# Designing a minibinder for Imm1, substitution by substitution

The target is the immunity protein Imm1 from Bacillaceae, or possibly one domain of it.

Target sequence: MMKYSYKEFSPSLLAQIKEIEESLKEPIALLLKKYKSVFAEKNIDFGAGLEIEGENHFTPGYNSVVVIGITEEDDELLDLYMITIWKCERTWLGMPVSKNIPGCKITGELVEESVKEVLLELEEHIEEIWKED

The site on Imm1 includes a strand carrying L77, L78, D79, L80 and M82, strand residues E89 and T91, and a largely hydrophobic loop from W92 to I101. The acidic tail, E132 and D133, also takes part. The binder is a helical protein of 90 residues.

Starting design: SRRKRRIRLLLFLFEKAFEKTYMQRLGELAERFLDKADEEIERLDKEGASNEEIAEVLEELFEELREERGEAYRETFDKELEKFLEAVRR

Modelled complex:
């Protein structure tokens, strides 16, 4: 993950984060469509998505994560795979705080891989799970 | 092996649940500490306390915070470990 201090929170960084998040939506939907039918042959439910918590990228508590989930018919989790895209936190002495307190720090972490590299990593992971079963 | 893969998944879930719960507890501790510190500083200033007296009170509060962080770690670890082991036995 590439780390950013609060001073580095810029409109260009925001645009970069949003571009990555937006660029992932359609390819992940295609992965979901492709593998949902593949895993359905074994009565296994395949899920994939970009999970977002929070509304503002530069507000502490925000995170976006690509998630792959594989479950059996009775909702037994077989596999979970996660890649964090962007995460914004406020901390004081390594503890997450909600208040703007003197001495706290706001930091961000951005995925270092390109969109293509993220998608390749996801597909390689999925194929490994399919082959093992 | 399928068992090895399942245990690796359970280890991953343990790590995620522990991290989430522990960090949430840490945040609660920090906010309570800071609220308490603000209250004590305001009271001590109003009473005309010296900088040395204020430092002594703050030192005690930091000792409490350090102890509470350790307790939060152990309690969260033990609770999540129990869940993990129950899942492994199943």
């Amino acid at each position: 993950m590439m780390k950013y201090s609060y001073k580095e929170f810029s409109p260009s960084l925001l645009a970069q984060i949003k571009e990555i998040e937006e660029s992932l939506k359609e390819p992940i939907a295609l992965l979901l469509k492709k593998y949902k039918s593949v895993f359905a042959e074994k009565n296994i439910d395949f899920g994939a998505g970009l999970e977002i918590e929070g509304e503002n990228h530069f507000t502490p508590g925000y995170n976006s994560v690509v998630v792959i989930g594989i479950t059996e018919e009775d909702d037994e989790l077989l596999d979970l795979y996660m890649i964090t895209i962007w995460k914004c936190e406020r901390t004081w002495l390594g503890m997450p705080v909600s208040k703007n307190i003197p001495g706290c720090k706001i930091t961000g972490e951005l995925v270092e891989e390109s969109v293509k590299e993220v998608l390749l990593e996801l597909e390689e992971h999925i194929e490994e799970i399919w082959k093992e079963d | 092996s399928r068992r090895k893969r399942r245990i690796r998944l359970l280890l991953f879930l343990f790590e995620k649940a522990f991290e989430k719960t522990y960090m949430q507890r840490l945040g609660e501790l920090a906010e309570r500490f800071l609220d308490k510190a603000d209250e004590e500083i305001e009271r001590l200033d109003k009473e005309g306390a010296s900088n040395e007296e204020i430092a002594e009170v703050l030192e005690e509060l930091f000792e409490e915070l350090r102890e509470e962080r350790g307790e939060a770690y152990r309690e969260t670890f033990d609770k999540e470990l129990e869940k993990f082991l129950e899942a492994v036995r199943r």

Every structure and outcome here is a prediction, and none comes from measurement. Each round modifies the baseline, the best design so far, and is compared with it.

## Round 1: A to E at position 30, E to L at position 31

On the binder's first helix, A30 rests on target M95, while E31 touches target V97 and hydrogen-bonds to S98. What happens when the acid moves back one position and leucine takes its place?

Result: Predicted binding is weaker, and the starting design stays. No reliable pose emerges, so any explanation is tentative: leucine cannot form side-chain hydrogen bonds, and a charge may sit poorly against methionine.

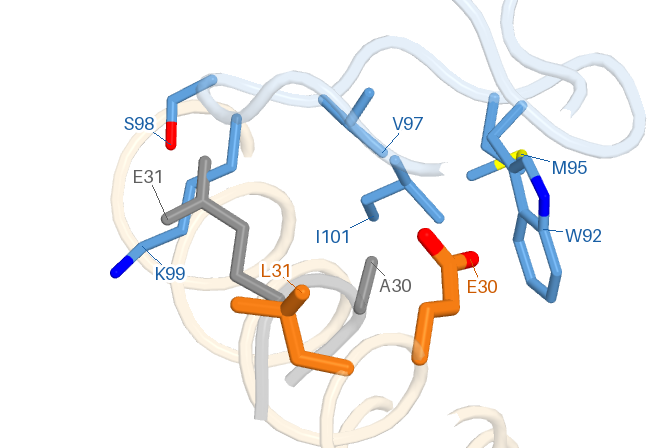
Binder substitutions A to E at position 30 and E to L at position 31 near target M95, V97 and S98, with old side chains gray, new ones orange and target residues blue. Only one of the repeated predictions is pictured each time, with dashes for its possible hydrogen bonds; the description keeps to bonds found in a majority of the models.

## Round 2: F to Y at position 12, M to R at position 23

Also on the first helix, F12 lies against target L80 and M82, and binder M23 against target P96. How do an added hydroxyl and a positive charge fare?

Result: The pair is predicted to improve binding and enters the baseline. Both residues keep their packing, while Y12 adds a hydrogen bond to the target's M82 backbone and R23 a salt bridge to target E89. Either polar link could explain the gain.

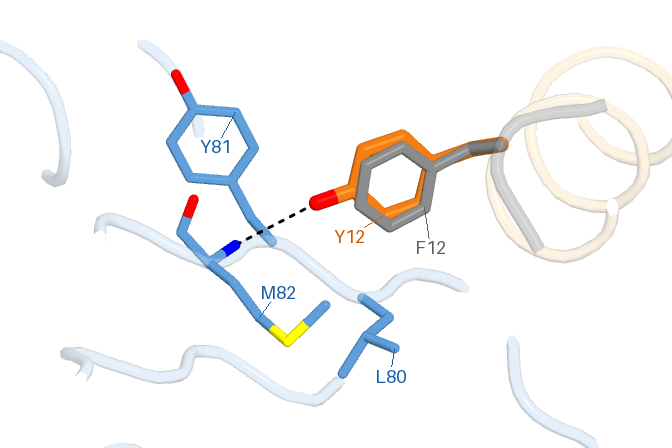
F to Y at binder position 12, beside target L80, Y81 and M82.

## Round 3: L to F at position 9, A to G at position 30, E to D at position 31

Binder L9 covers target L77 through D79, A30 meets target W92 and M95, and E31 engages target V97 and S98. What comes of enlarging the first and shortening the others?

Result: Predicted binding is stronger, and all three carry forward. F9 extends to target L80, while G30 only grazes the loop. D31 keeps the hydrogen bonds to target S98, adds one to the K99 backbone, and nestles against V97, S98 and K99. The shorter acid may fit this loop more closely, though the three effects cannot be separated.

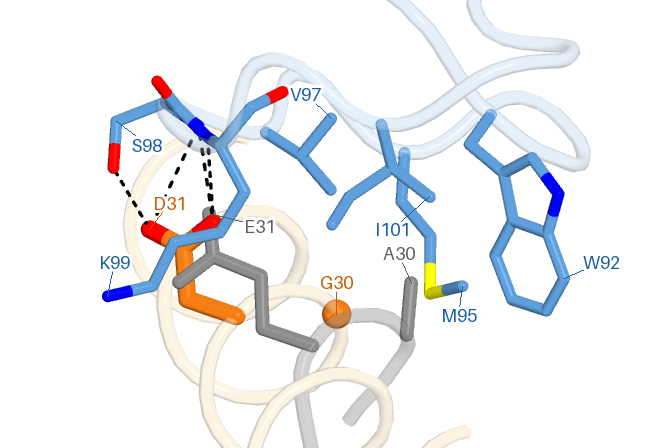
A to G at binder position 30 and E to D at position 31, with target M95, V97, S98 and K99.

## Round 4: L to T at position 13, D to Q at position 31

Binder L13 contacts target L77 and L80, and D31 sits against target V97 through K99. Do neutral polar side chains suit these spots?

Result: Predicted binding is far weaker, so the baseline stands. T13 has no lasting target contact. Q31 keeps the hydrogen bonds but loses packing against target V97 and K99, suggesting that close fit matters at one or both sites.

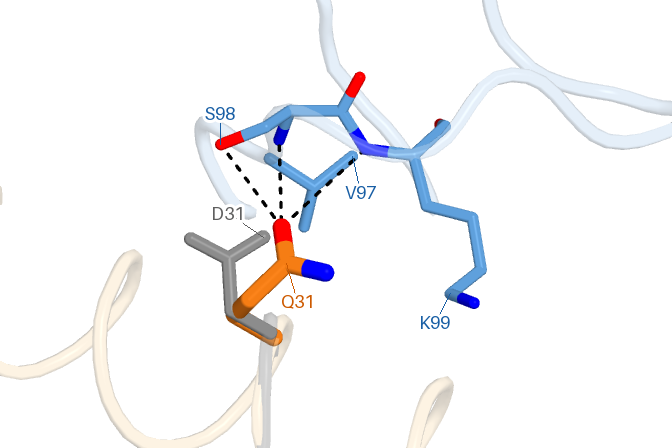
D to Q at binder position 31, facing target V97, S98 and K99.

## Round 5: R to L at position 5, E to K at position 28

Early in the first helix, R5 forms a salt bridge with target E132; binder E28 has no regular target partner. What does changing both charges do?

Result: The substitutions are predicted to impair binding and are dropped. L5 still touches target E132 but cannot pair with its charge, a plausible cause. K28 stays off the interface, though it could act indirectly.

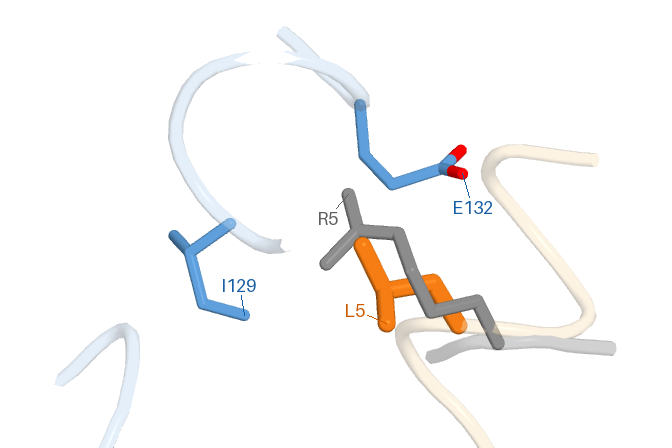
R to L at binder position 5, near target I129 and E132.

## Round 6: D to E at position 31, L to V at position 34

Binder D31 hydrogen-bonds to target S98 and K99. One helical turn along, L34 touches target W92, V97, K99 and I101. What if one gains a carbon and the other loses one?

Result: Predicted binding falls sharply, and neither is kept. E31 loses its contacts with target K99, and V34 reaches only target W92 and I101. Both probably loosen the hold on the loop.

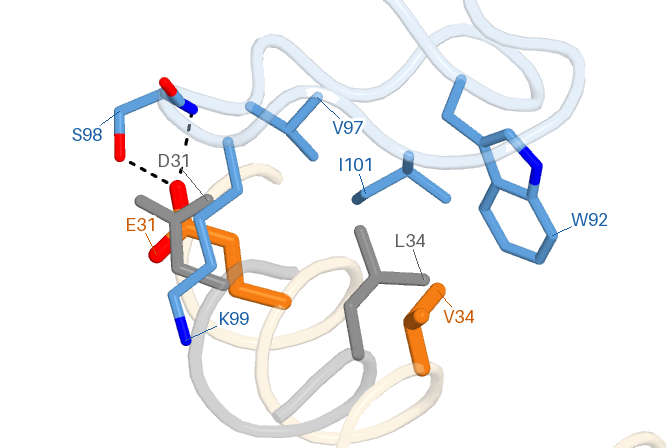
D to E at binder position 31 and L to V at position 34, among target W92, V97, S98, K99 and I101.

## Round 7: R to I at position 23, D to E at position 31

Binder R23 pairs with target E89 and touches P96, but lies near the target's positive K87. D31 engages target V97 through K99. How does isoleucine fare alongside a longer acid?

Result: This combination is predicted to diminish binding greatly and is set aside. I23 keeps only target P96, and E31 only target S98. Those losses apparently outweigh a new salt bridge from binder D38 to target K99.

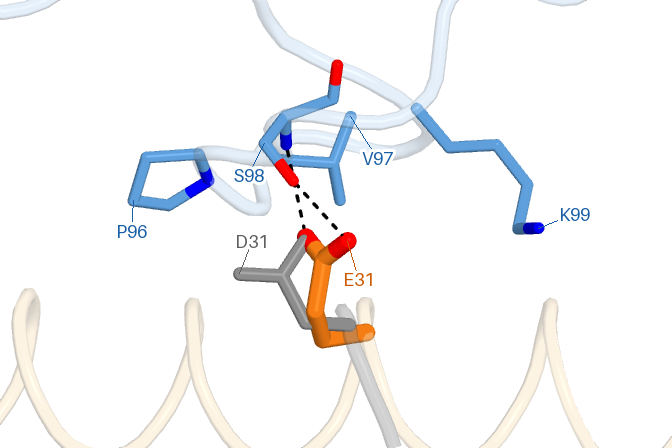
D to E at binder position 31, beside target P96 through K99.

## Round 8: D to S at position 35, L to D at position 65

Binder D35 forms a salt bridge with target K99, and L65, on the second helix, leans on target M95. What follows from removing one acid and introducing another?

Result: Predicted binding is much weaker, leaving the baseline unchanged. The complex cannot be modelled with confidence. Losing a salt bridge and placing charge against a hydrophobic residue are both possible causes.

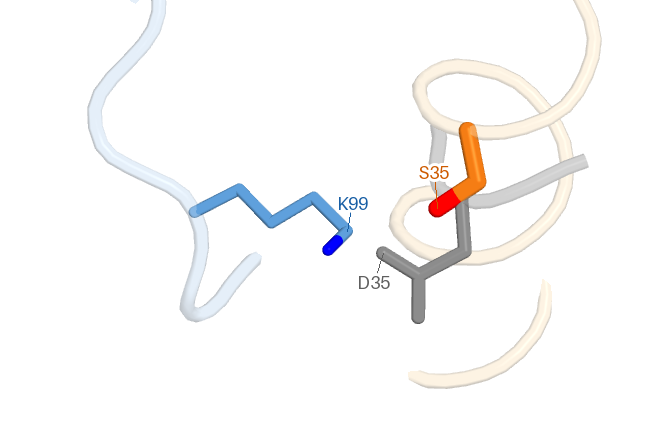
D to S at binder position 35, with target K99.

## Round 9: F to Q at position 9, K to L at position 16, L to I at position 65

Binder F9 spans target L77 through L80, K16 touches target M82, and L65 meets target M95. Can an amide and two branched side chains fill these roles?

Result: The trio is predicted to impair binding and is discarded. Q9 leaves the strand and merely brushes target I129, L16 skims target L80 and M82, and I65 retains target M95. Lost hydrophobic cover on the strand is the likeliest reason.

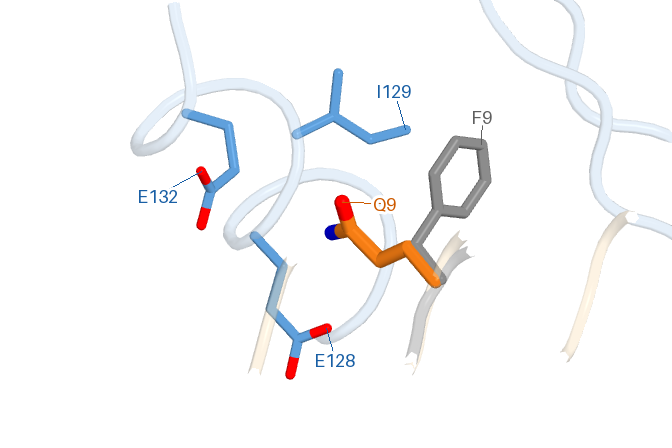
F to Q at binder position 9, with the old binder overlaid on the new pose near target E128, I129 and E132.

## Round 10: R to E at position 69

From the second helix, R69 hydrogen-bonds to the backbone of target L93 and lies along M95. What does reversing its charge do?

Result: Predicted binding weakens, so arginine stays. E69 hardly reaches target M95, and binder L34 loses target V97. Arginine can donate a hydrogen bond to a backbone carbonyl and glutamate cannot, which probably contributes.

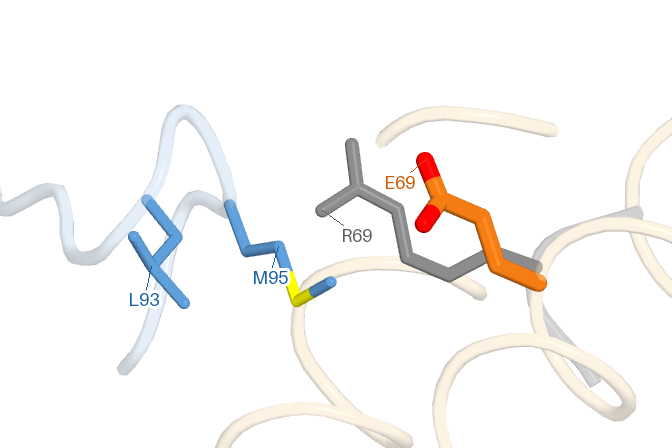
R to E at binder position 69, near target L93 and M95.

## Round 11: F to L at position 9, R to K at position 23, D to L at position 31

Binder F9 covers the target strand, R23 contacts target E89 and P96, and D31 hydrogen-bonds to the loop. How do two conservative changes combine with a switch from acid to hydrocarbon?

Result: Together they are predicted to impair binding severely, and none survives. L9 keeps the strand contacts, and K23 keeps the salt bridge but loses target P96. L31 touches target V97 and K99 without hydrogen bonds, while binder L34 loses both residues. The loop seems the main source of trouble.

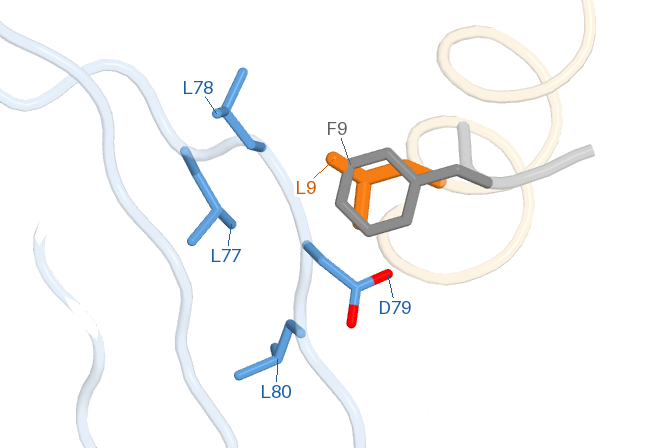
F to L at binder position 9, over target L77 through L80.

## Round 12: K to M at position 16, R to L at position 23, L to V at position 26

Binder K16 touches target M82, R23 engages target E89 and P96, and L26 rests on target M95. Does a more hydrophobic middle suit the first helix?

Result: Predicted binding is weaker, and the baseline holds. M16 reaches target L80 and M82, L23 keeps target P96, and V26 keeps target M95. With packing preserved, the missing salt bridge to E89 is a reasonable suspect.

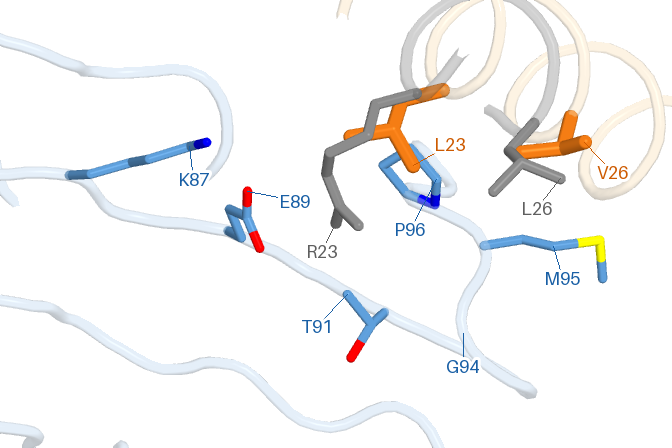
R to L at binder position 23 and L to V at position 26, near target K87, E89, M95 and P96.

## Round 13: K to Y at position 16, L to I at position 34

Binder K16 lies on target M82, and L34 sits among target W92, V97, K99 and I101. What do an aromatic ring and a shifted branch bring?

Result: The pair is predicted to boost binding and joins the baseline. Y16 keeps target M82, I34 gives up target W92, and binder Y12 loses its backbone hydrogen bond. These contacts do not explain the gain.

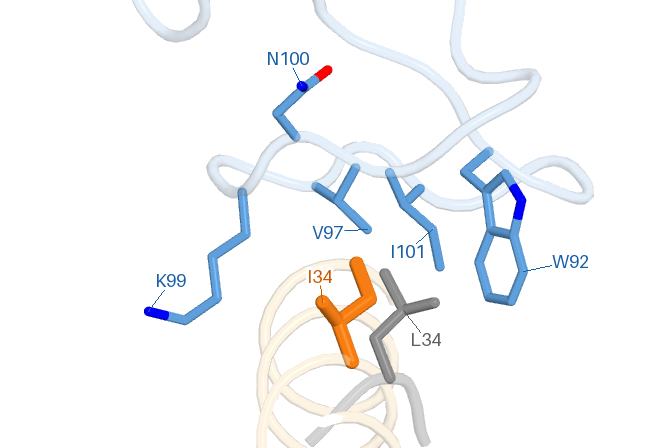
L to I at binder position 34, among target W92, V97, K99 and I101.

## Round 14: F to R at position 62

On the second helix, F62 rests against target W92. Can arginine, which often stacks on tryptophan, take over?

Result: Predicted binding is far weaker, so phenylalanine remains. R62 makes no stable target contact, although binder I34 regains target W92. The charge may disrupt hydrophobic packing at the interface or between the binder's helices.

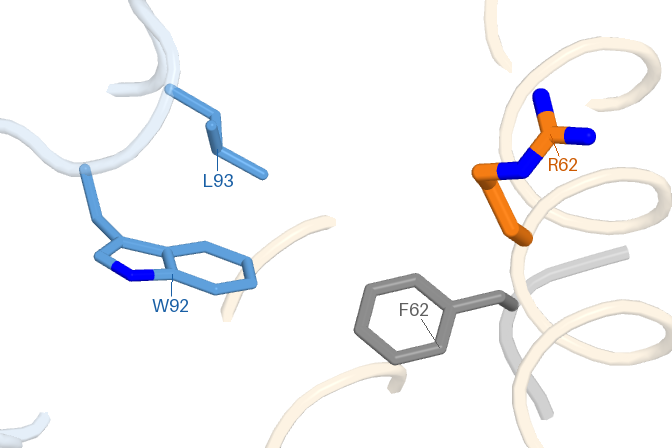
F to R at binder position 62, near target W92 and L93.

## Round 15: E to K at position 71

Binder E71, on the second helix, has no persistent target contact. Does its charge matter?

Result: Predicted binding is essentially unchanged, and the baseline keeps glutamate. K71 also stays clear of the target, which is consistent with the neutral outcome.

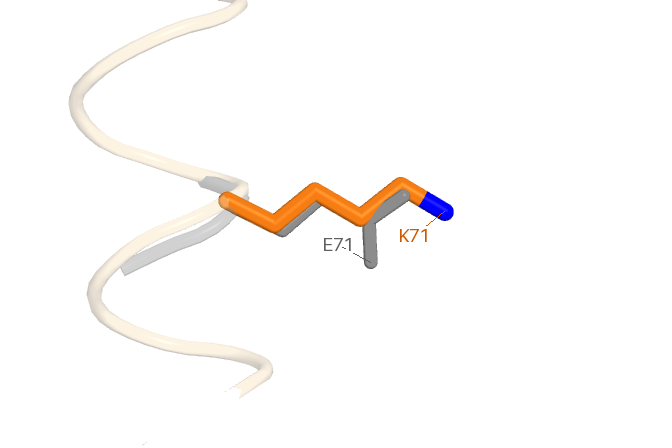
E to K at binder position 71, with no target residue close enough to draw.

## Round 16: R to E at position 32

Binder R32, on the first helix, also lacks a steady target partner. What does a charge reversal do here?

Result: The substitution is predicted to improve binding and is adopted. E32 finds no partner either, and binder I34 loses target V97, so contacts offer no explanation. Longer-range electrostatics is one possibility.

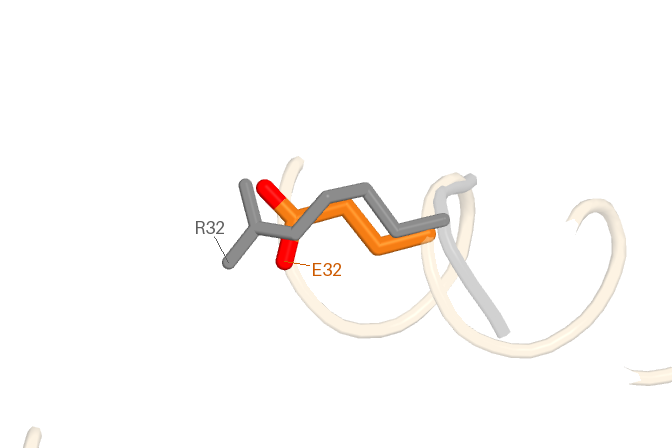
R to E at binder position 32, with no target residue within drawing range.

## Round 17: R to W at position 23, R to I at position 90

Binder R23 pairs with target E89 and touches P96, while the binder's terminal R90 has no settled target contact. How do two hydrophobic replacements fare?

Result: They are predicted to diminish binding and are left out. W23 hydrogen-bonds to target E89 and spreads over T91, G94 and P96; binder I90 remains unengaged. Broader packing may not make up for the salt bridge.

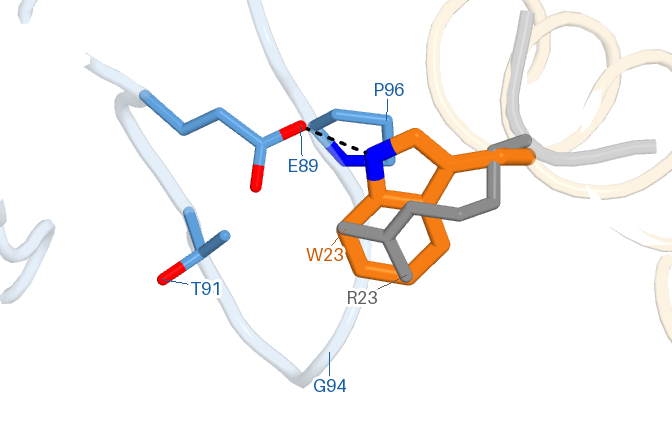
R to W at binder position 23, against target E89, T91, G94 and P96.

## Round 18: L to E at position 13, D to E at position 31

Binder L13 meets target L77 and L80, and D31 fits against target V97 through K99. What does glutamate do at both positions?

Result: Predicted binding is much weaker, and both are rejected. E13 sits near target D79, where repulsion is likely, and binder F9 and Y12 lose some strand packing. E31 and I34 both lose target K99, probably adding to the cost.

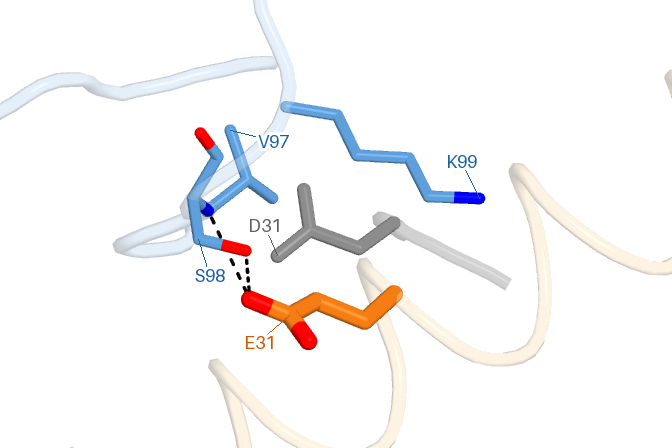
D to E at binder position 31, alongside target V97, S98 and K99.

## The best design

The round 16 design is the best overall, combining the substitutions from rounds 2, 3, 13 and 16. Its predicted binding is far stronger than the starting design's, and its interface is modelled with confidence.

Final sequence: SRRKRRIRFLLYLFEYAFEKTYRQRLGELGDEFIDKADEEIERLDKEGASNEEIAEVLEELFEELREERGEAYRETFDKELEKFLEAVRR

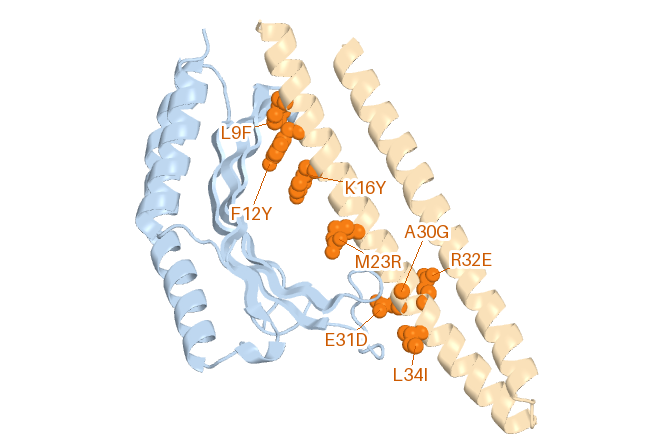
The final complex, with the target pale blue, the binder pale orange and side chains that differ from the start as orange spheres.

## What Imm1 wants from a binder

Along the target strand from L77 to M82, the predictions favor aromatic and hydrophobic cover, supplied by binder F9, Y12, L13 and Y16. At binder position 23 they favor arginine, which both pairs with target E89 and touches P96.

At the target loop, the preferred residue for binder position 31 is aspartate. It alone among those tried combines packing against target V97 through K99 with hydrogen bonds to both the S98 and K99 backbones. Every design replacing it has much weaker predicted binding, although each carries other substitutions too. Around it, binder L26 and L65 cover target M95, F33 meets target W92, I34 touches target K99 and I101, and D35 pairs with K99.

Single substitutions give the firmest evidence, favoring binder R69 over glutamate, F62 over arginine and E32 over arginine, even though the latter two lack steady target contacts in the final model.

The predictions argue against polar residues at binder positions 9 and 13, longer side chains at 31, loss of arginine at 23 or 69, and charge at 62 or, less certainly, 65.